Single replacements in a nanobody against a bacterial DUF2442 protein

The target, a bacterial DUF2442 domain-containing protein, or possibly one domain of it: MLLEVVSANYLGAYKAFLTFNNGYQATVDLHDTVFHDPRIIFRPLRQPEYFKQFTVKLNTMCWENEADFAPEFLYDLALQQNGQMESGLKQAA

The starting binder, a 121-residue nanobody (VHH): QVQLVESGGRLVQTGGSLRLSCAASGDTSNIINDGWFRQAPGKEREFVAAILVSGGSTYYADSVAGRFTISRDNAKNTVALQMNSLKPEDTAIYYCAALVRRSGGTPQYYWGQGTQVTVSS

In silico complex, binder last:
């Protein structure tokens, strides 16, 4: 099954409430992603007023300058950030 | 097909409180979550709050966190938004929304008609 973002809603502070086509729903924090990625296409996202204008296009979060994130990246990040309550490390790649 | 009807919007003073209500009817067994959005004049519609039907987890925009509370009565399929410490910046049309799982398709939002909230200084 191809993973898709169905809905994305801005919460503030580079956070978004995501819904995926498999039914998973979670908050994702993209602050470190946006500020630590050196690629030029992501530089405008470091401005909060620009970042919050994302929409769901082509089944994922997308910005007007065509910056986007793979649905699998967003899903894995959301699982990591929301699964941090466990003490042990997972078999991550 | 889900129908949503909001109520409770009115004029209140800064610092006041207001409770909005939303009644859902129709094919409500497939609602994944309910939410509230708002749109101020000249601005794009923005997310306010969501509540998941399963588990009851809540999500709030930072601009309302700590002041607004979303709740759901699963038996009645009603959703409420308790708004406290209201500010002029909260003035907007408030929309109830439901994200509904559809057979053979991507989940779809259904929207209410909106209810006007005006916060005077």
């Amino acid at each position: 099954m191809l993973l898709e973002v169905v809905s994305a809603n801005y919460l503030g502070a580079y956070k978004a409430f995501l819904t995926f086509n498999n039914g998973y729903q979670a908050t994702v924090d993209l602050h470190d992603t946006v500020f630590h990625d050196p690629r030029i296409i992501f530089r405008p996202l470091r401005q909060p007023e620009y970042f919050k204008q994302f929409t769901v296009k082509l089944n994922t979060m997308c910005w007007e300058n065509e910056a986007d994130f793979a649905p699998e990246f967003l899903y894995d990040l959301a699982l990591q950030q929301n699964g941090q309550m466990e003490s042990g490390l997972k078999q991550a790649a | 097909q889900v129908q949503l009807v909001e109520s409770g919007g009115r004029l209140v003073q800064t610092g006041g409180s207001l409770r909005l209500s939303c009644a859902a009817s129709g094919d409500t067994s497939n609602i994944i979550n309910d939410g509230w959005f708002r749109q101020a004049p000249g601005k794009e519609r923005e997310f306010v709050a969501a509540i998941l039907v399963s588990g009851g987890s809540t999500y709030y925009a930072d601009s309302v966190a700590g002041r607004f509370t979303i709740s759901r009565d699963n038996a009645k399929n009603t959703v409420a938004l308790q708004m406290n410490s209201l500010k002029p910046e909260d003035t907007a049309i408030y929309y109830c929304a439901a994200l509904v799982r559809r057979s053979g398709g991507t989940p779809q939002y259904y929207w209410g008609q909106g209810t006007q909230v005006t916060v005077s200084s």

The site lies mostly on target strands and includes Val6, Ser7, Asn9, Leu11, Gly12, Lys15, Phe17, Thr19, Gly23 and Gln25, along with the loop residue Asn21. Numbering is sequential along each chain and follows no antibody scheme. All structures and binding effects here are predictions, not measurements, and may be mistaken.

In the starting model, the binder's framework lays Phe37 against target Asn9, and Phe47 against target Asn9, Leu11 and Phe17. Framework Asp62 touches target Leu11 and Gly12, makes a backbone-to-backbone hydrogen bond with Leu11 and forms a salt bridge with target Lys15. The three variable loops, CDR1 to CDR3, supply the other contacts. Each round is compared with the reference, the best design so far, which at first is the starting nanobody.

Round 1 tries L52M in CDR2, and the calculation strongly disfavors it. Binder Leu52 rests against target Gln25, whereas the methionine variant has no reliable bound arrangement. Both side chains are hydrophobic, so the longer, more flexible one may simply be the wrong shape.

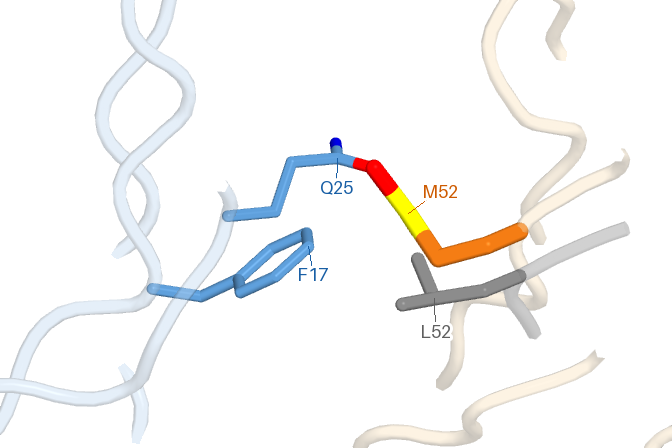
L52M beside target Phe17 and Gln25, with the old side chain in gray, the new one in orange and target residues in blue. Throughout, dashed lines are the polar contacts of just the one model drawn; the discussion ignores those that don't recur across predictions.

In round 2, I32N in CDR1 is heavily disfavored. Binder Ile32 only grazes target Gln25, yet with asparagine the nanobody cannot be placed with confidence. So light a contact does not explain the loss; the nonpolar side chain may help to organize its own loop.

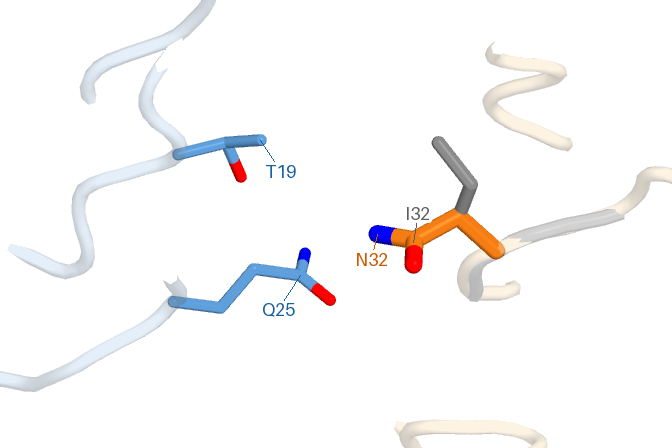
I32N, laid onto the reference pose, near target Thr19 and Gln25.

Round 3 brings L99A in CDR3, also strongly disfavored. Binder Leu99 lies against target Thr19, and with alanine no dependable complex emerges. A lone methyl group probably cannot reach the threonine surface that leucine covers.

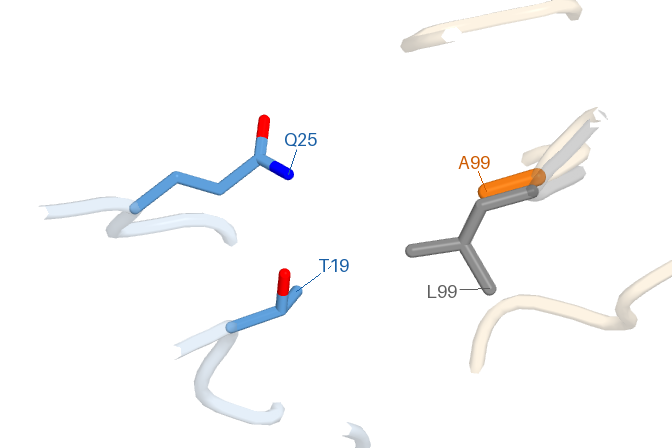
L99A, superposed on the reference pose, with target Thr19 and Gln25.

N33D, the CDR1 replacement of round 4, is disfavored by a wide margin. Binder Asn33 hydrogen-bonds to target Gln25, while the aspartate variant's position on the target is uncertain. Aspartate keeps nearly the same shape but adds a charge and gives up the amide's donor group, which suggests that the neutral amide matters.

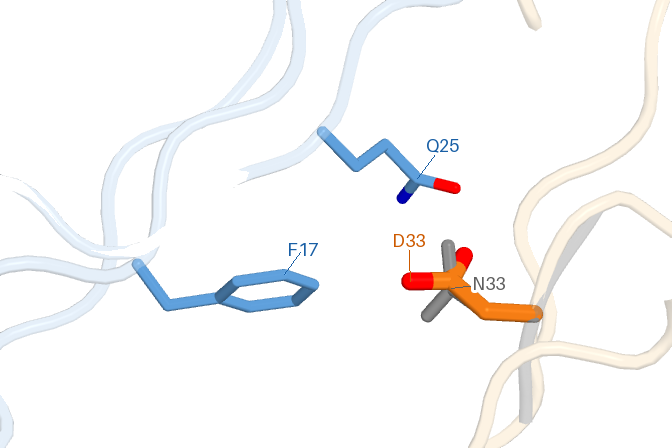
N33D, overlaid on the reference pose, next to target Phe17 and Gln25.

Round 5 tests N33G, and the calculation again strongly disfavors the change. Glycine removes the side chain that meets target Gln25 and may loosen the loop, and no convincing complex results. Since glycine is uncharged, the charge of aspartate cannot be the whole story at this position.

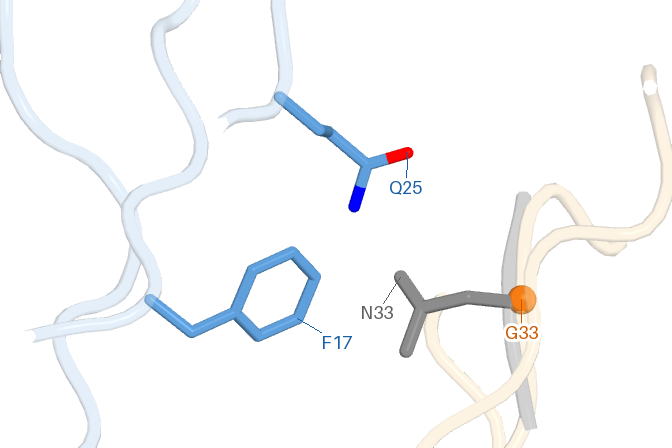
N33G on the reference pose, with target Phe17 and Gln25.

In round 6, Y59I in CDR2 is favored by the calculation. Binder Tyr59 leans on target Phe17, and isoleucine contacts both Phe17 and target Leu11. A compact, branched side chain plausibly nests better between these two hydrophobic residues. Elsewhere, binder Arg101 gains a hydrogen bond to the backbone of target Asn21 and binder Ala50 loses touch with Phe17, so the benefit may not be purely local. Y59I is carried forward in the new reference.

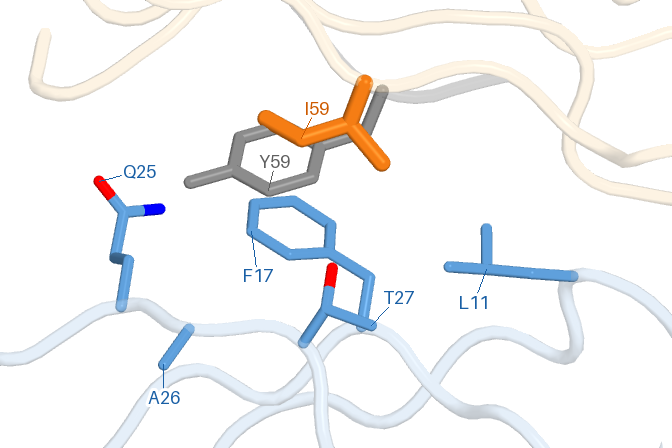
Y59I among target Leu11, Phe17, Gln25 and Thr27.

Round 7 makes L99H, which is strongly disfavored. In place of leucine's packing against target Thr19, histidine leaves no trustworthy binding mode. It offers bulk, but as a flat, polar ring. Taken with alanine, this points to a need for both the size and the aliphatic character of leucine.

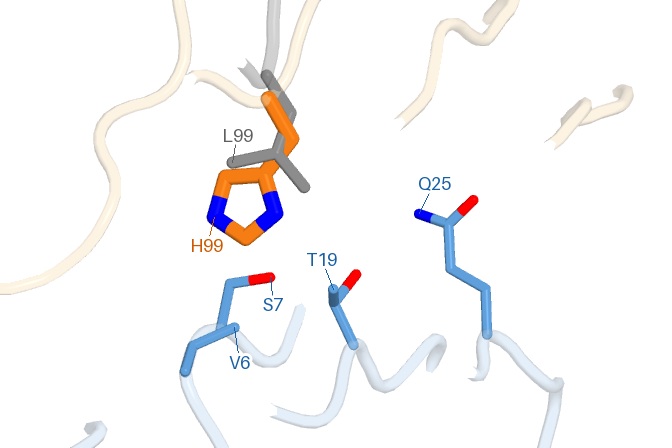
L99H with target Val6, Ser7, Thr19 and Gln25.

The calculation sharply disfavors Y109F, the CDR3 replacement in round 8. In the starting model, binder Tyr109 hydrogen-bonds to target Ser7 and Asn9; the phenylalanine variant finds no secure placement. Only the hydroxyl is removed, so that group probably matters for meeting these polar residues.

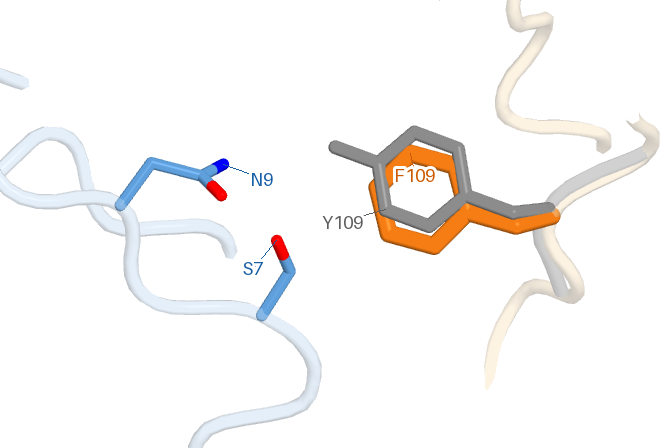
Y109F, laid onto the reference pose, facing target Ser7 and Asn9.

Round 9 introduces R101P in CDR3, and it is disfavored. The hydrogen bond from binder Arg101 to the backbone of target Asn21 disappears, and proline makes no lasting contact of its own. Binder Thr106 also comes away from target Val6. Proline's short reach and constrained backbone may both contribute.

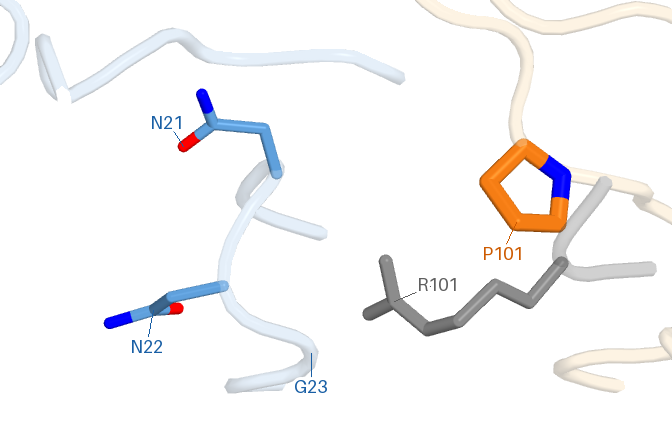
R101P near target Asn21, Asn22 and Gly23.

In round 10, Y109Q is heavily disfavored. Glutamine could in principle form hydrogen bonds with target Ser7 and Asn9, as tyrosine does, but the modelled complex is unreliable. Polarity alone seems insufficient, perhaps because the rigid ring is needed to hold a polar group in the right place.

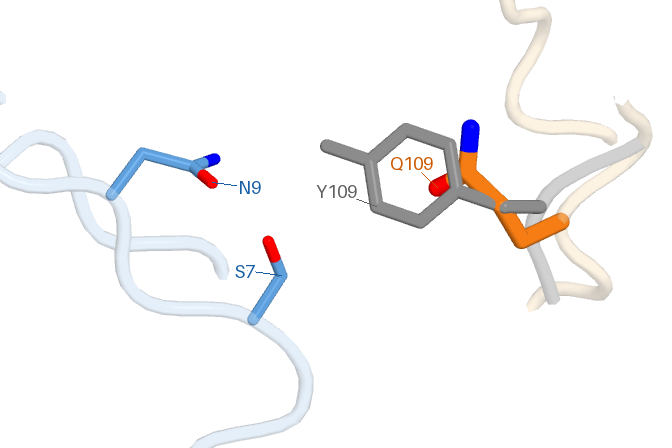
Y109Q, superposed on the reference pose, with target Ser7 and Asn9.

Round 11 tries I32T, with a strongly disfavored result. Binder Ile32 is only marginally in touch with target Gln25, but threonine leaves the docking in doubt. It keeps isoleucine's branch near the backbone while being smaller and more polar. Together with asparagine, it suggests that nonpolar bulk is what counts here.

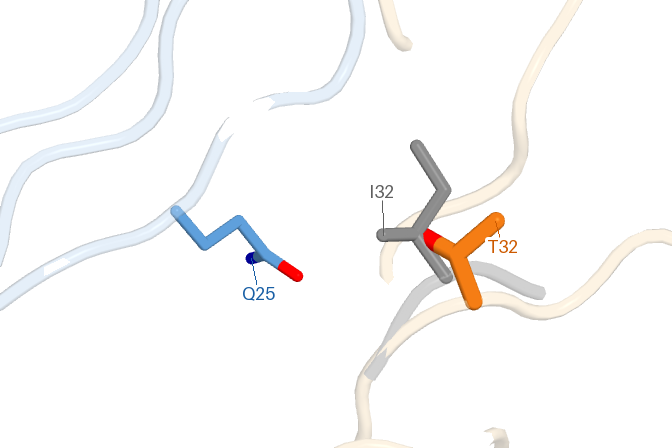
I32T on the reference pose, near target Gln25.

R101M, in round 12, is favored. Methionine gives up arginine's hydrogen bond to the backbone of target Asn21 and settles against target Asn22 and Gly23. Binder Ile32 now packs against target Gln25, and binder Leu52 gains contact with target Phe17. The hydrogen bond thus appears dispensable, and a long, flexible, uncharged side chain may let the neighboring loops sit closer. The reference now carries Y59I+R101M.

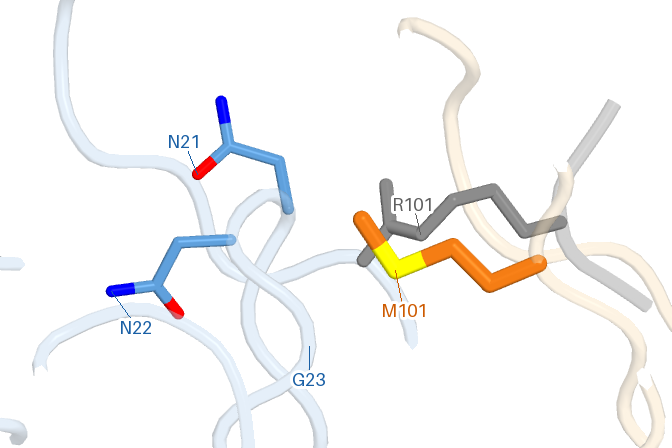
R101M alongside target Asn21, Asn22 and Gly23.

Round 13 tests I32L, and the calculation is essentially indifferent. Isoleucine's packing on target Gln25 gives way to faint contacts with Gln25 and target Thr19. Binder Tyr109 gains a hydrogen bond to target Asn9, while binder Met101 loses target Gly23. Tolerance of an equally large hydrophobic residue fits the idea that this position needs nonpolar bulk. The reference keeps Ile32.

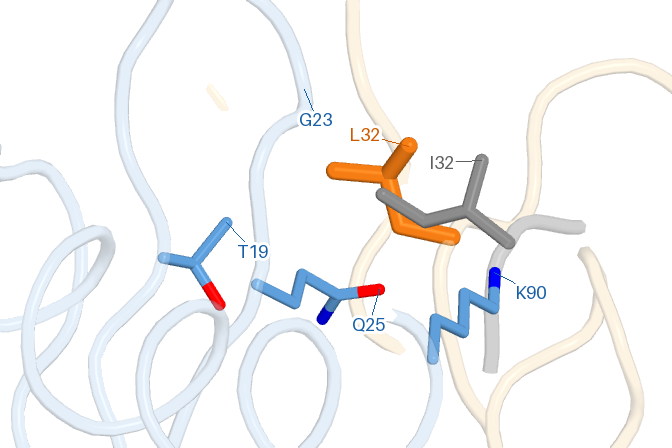
I32L with target Thr19, Gly23, Gln25 and Lys90.

In round 14, Y109A is disfavored by a large margin. Binder Tyr109 only brushes target Ser7 and Asn9 in the current reference, yet alanine yields no credible complex. Those weak contacts do not account for the size of the effect, though losing both ring and hydroxyl agrees with the earlier results here.

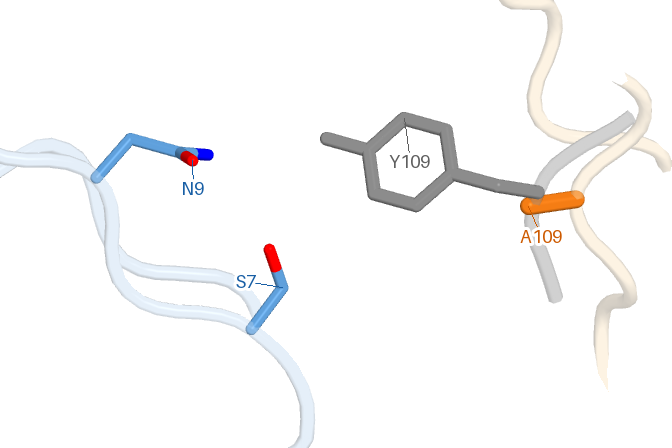
Y109A, overlaid on the reference pose, opposite target Ser7 and Asn9.

Round 15 makes N33T, which the calculation strongly disfavors. Binder Asn33 now has only glancing contact with target Phe17 and Gln25, and with threonine the bound position is unresolved. A neutral, polar side chain is apparently not enough. Asparagine's particular geometry may support CDR1 as well as reaching Gln25.

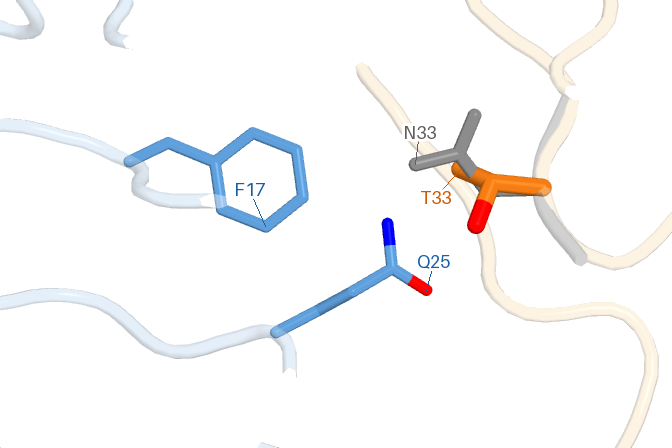
N33T, laid onto the reference pose, beside target Phe17 and Gln25.

L52T, the replacement in round 16, is heavily disfavored. Binder Leu52 packs against target Phe17 and Gln25, but threonine scarcely reaches either. The nanobody shifts on the target, and binder Met101 loses its contacts with target Asn22 and Gly23. With threonine smaller and more polar, and methionine longer, leucine's shape looks closely matched to this spot.

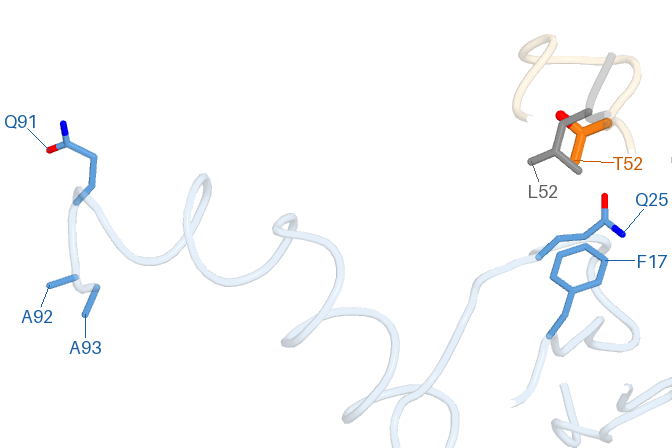
L52T with target Phe17, Gln25, Gln91, Ala92 and Ala93.

Round 17 brings P107A in CDR3, and the calculation favors it. Alanine sits against target Val6 just as proline does. Binder Tyr109 gains a hydrogen bond to target Asn9, while binder Met101 leaves target Asn22 and Gly23. The local contact does not explain the gain, but releasing proline's backbone constraint may let the loop position Tyr109 better. P107A joins Y59I+R101M in the reference.

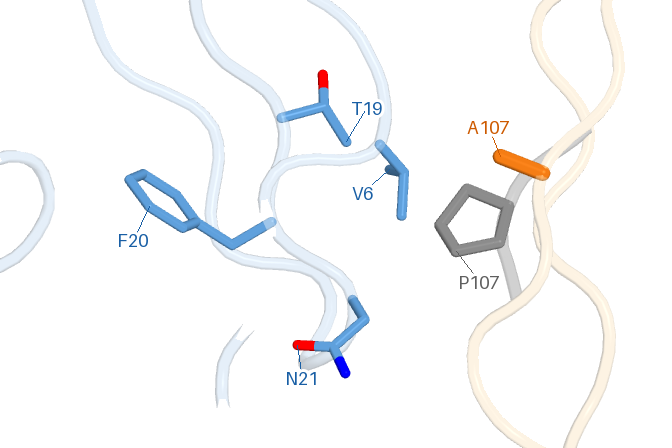
P107A near target Val6, Thr19, Phe20 and Asn21.

Round 18 repeats I32L on this reference, and it is neither favored nor disfavored. Leucine again trades packing on target Gln25 for light touches on Gln25 and target Thr19, and binder Asn33 picks up contact with target Phe17. The two isomers seem about interchangeable, and Ile32 stays.

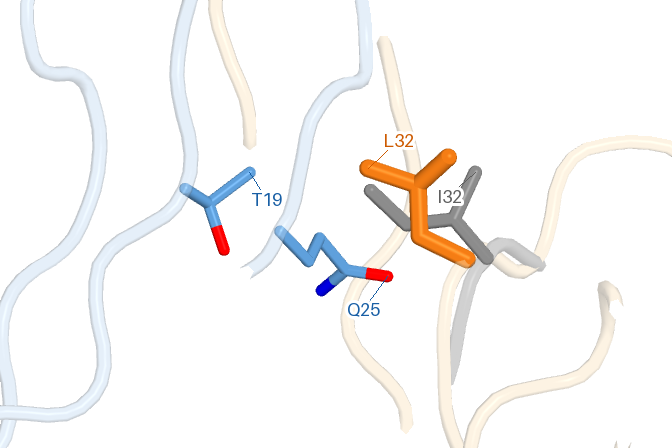
I32L next to target Thr19 and Gln25.

The best design overall is Y59I+R101M+P107A, which the calculation strongly favors over the start and models with a confident interface. Its sequence: QVQLVESGGRLVQTGGSLRLSCAASGDTSNIINDGWFRQAPGKEREFVAAILVSGGSTIYADSVAGRFTISRDNAKNTVALQMNSLKPEDTAIYYCAALVMRSGGTAQYYWGQGTQVTVSS

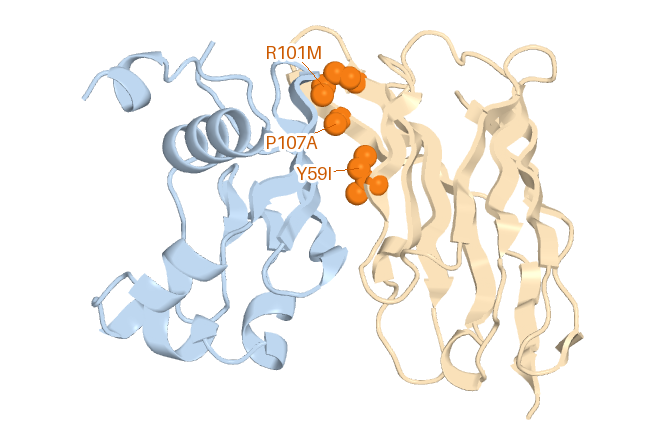
The whole final complex, with the target in pale blue, the binder in pale orange and the side chains that differ from the start as orange spheres.

The predictions favor a binder that covers the target's Leu11 and Phe17 with well-fitted hydrophobic side chains: Phe47, a leucine at 52 that also meets target Gln25, and isoleucine in preference to tyrosine at 59. Target Thr19 is best served by the aliphatic bulk of binder Leu99. Binder position 32, beside Gln25, takes isoleucine or leucine.

For the polar contacts, the predictions favor binder Asn33 hydrogen-bonding to target Gln25, and binder Tyr109, with both ring and hydroxyl, hydrogen-bonding to target Asn9. Binder Phe37 and Phe47 also pack against Asn9, and binder Asp62 retains its backbone bond to target Leu11 and its salt bridge to target Lys15. These framework residues are never varied, so their importance is inferred from the models alone. In CDR3, alanine at 107 suffices against target Val6, and methionine is preferred at 101, although it has no steady target contact in the final model.

The changes to avoid, according to the calculation, are small polar residues at binder position 32, methionine or threonine at 52, alanine or histidine at 99, and proline at 101. The same goes for every substitute tried for Asn33 or Tyr109, even those as conservative as aspartate and phenylalanine.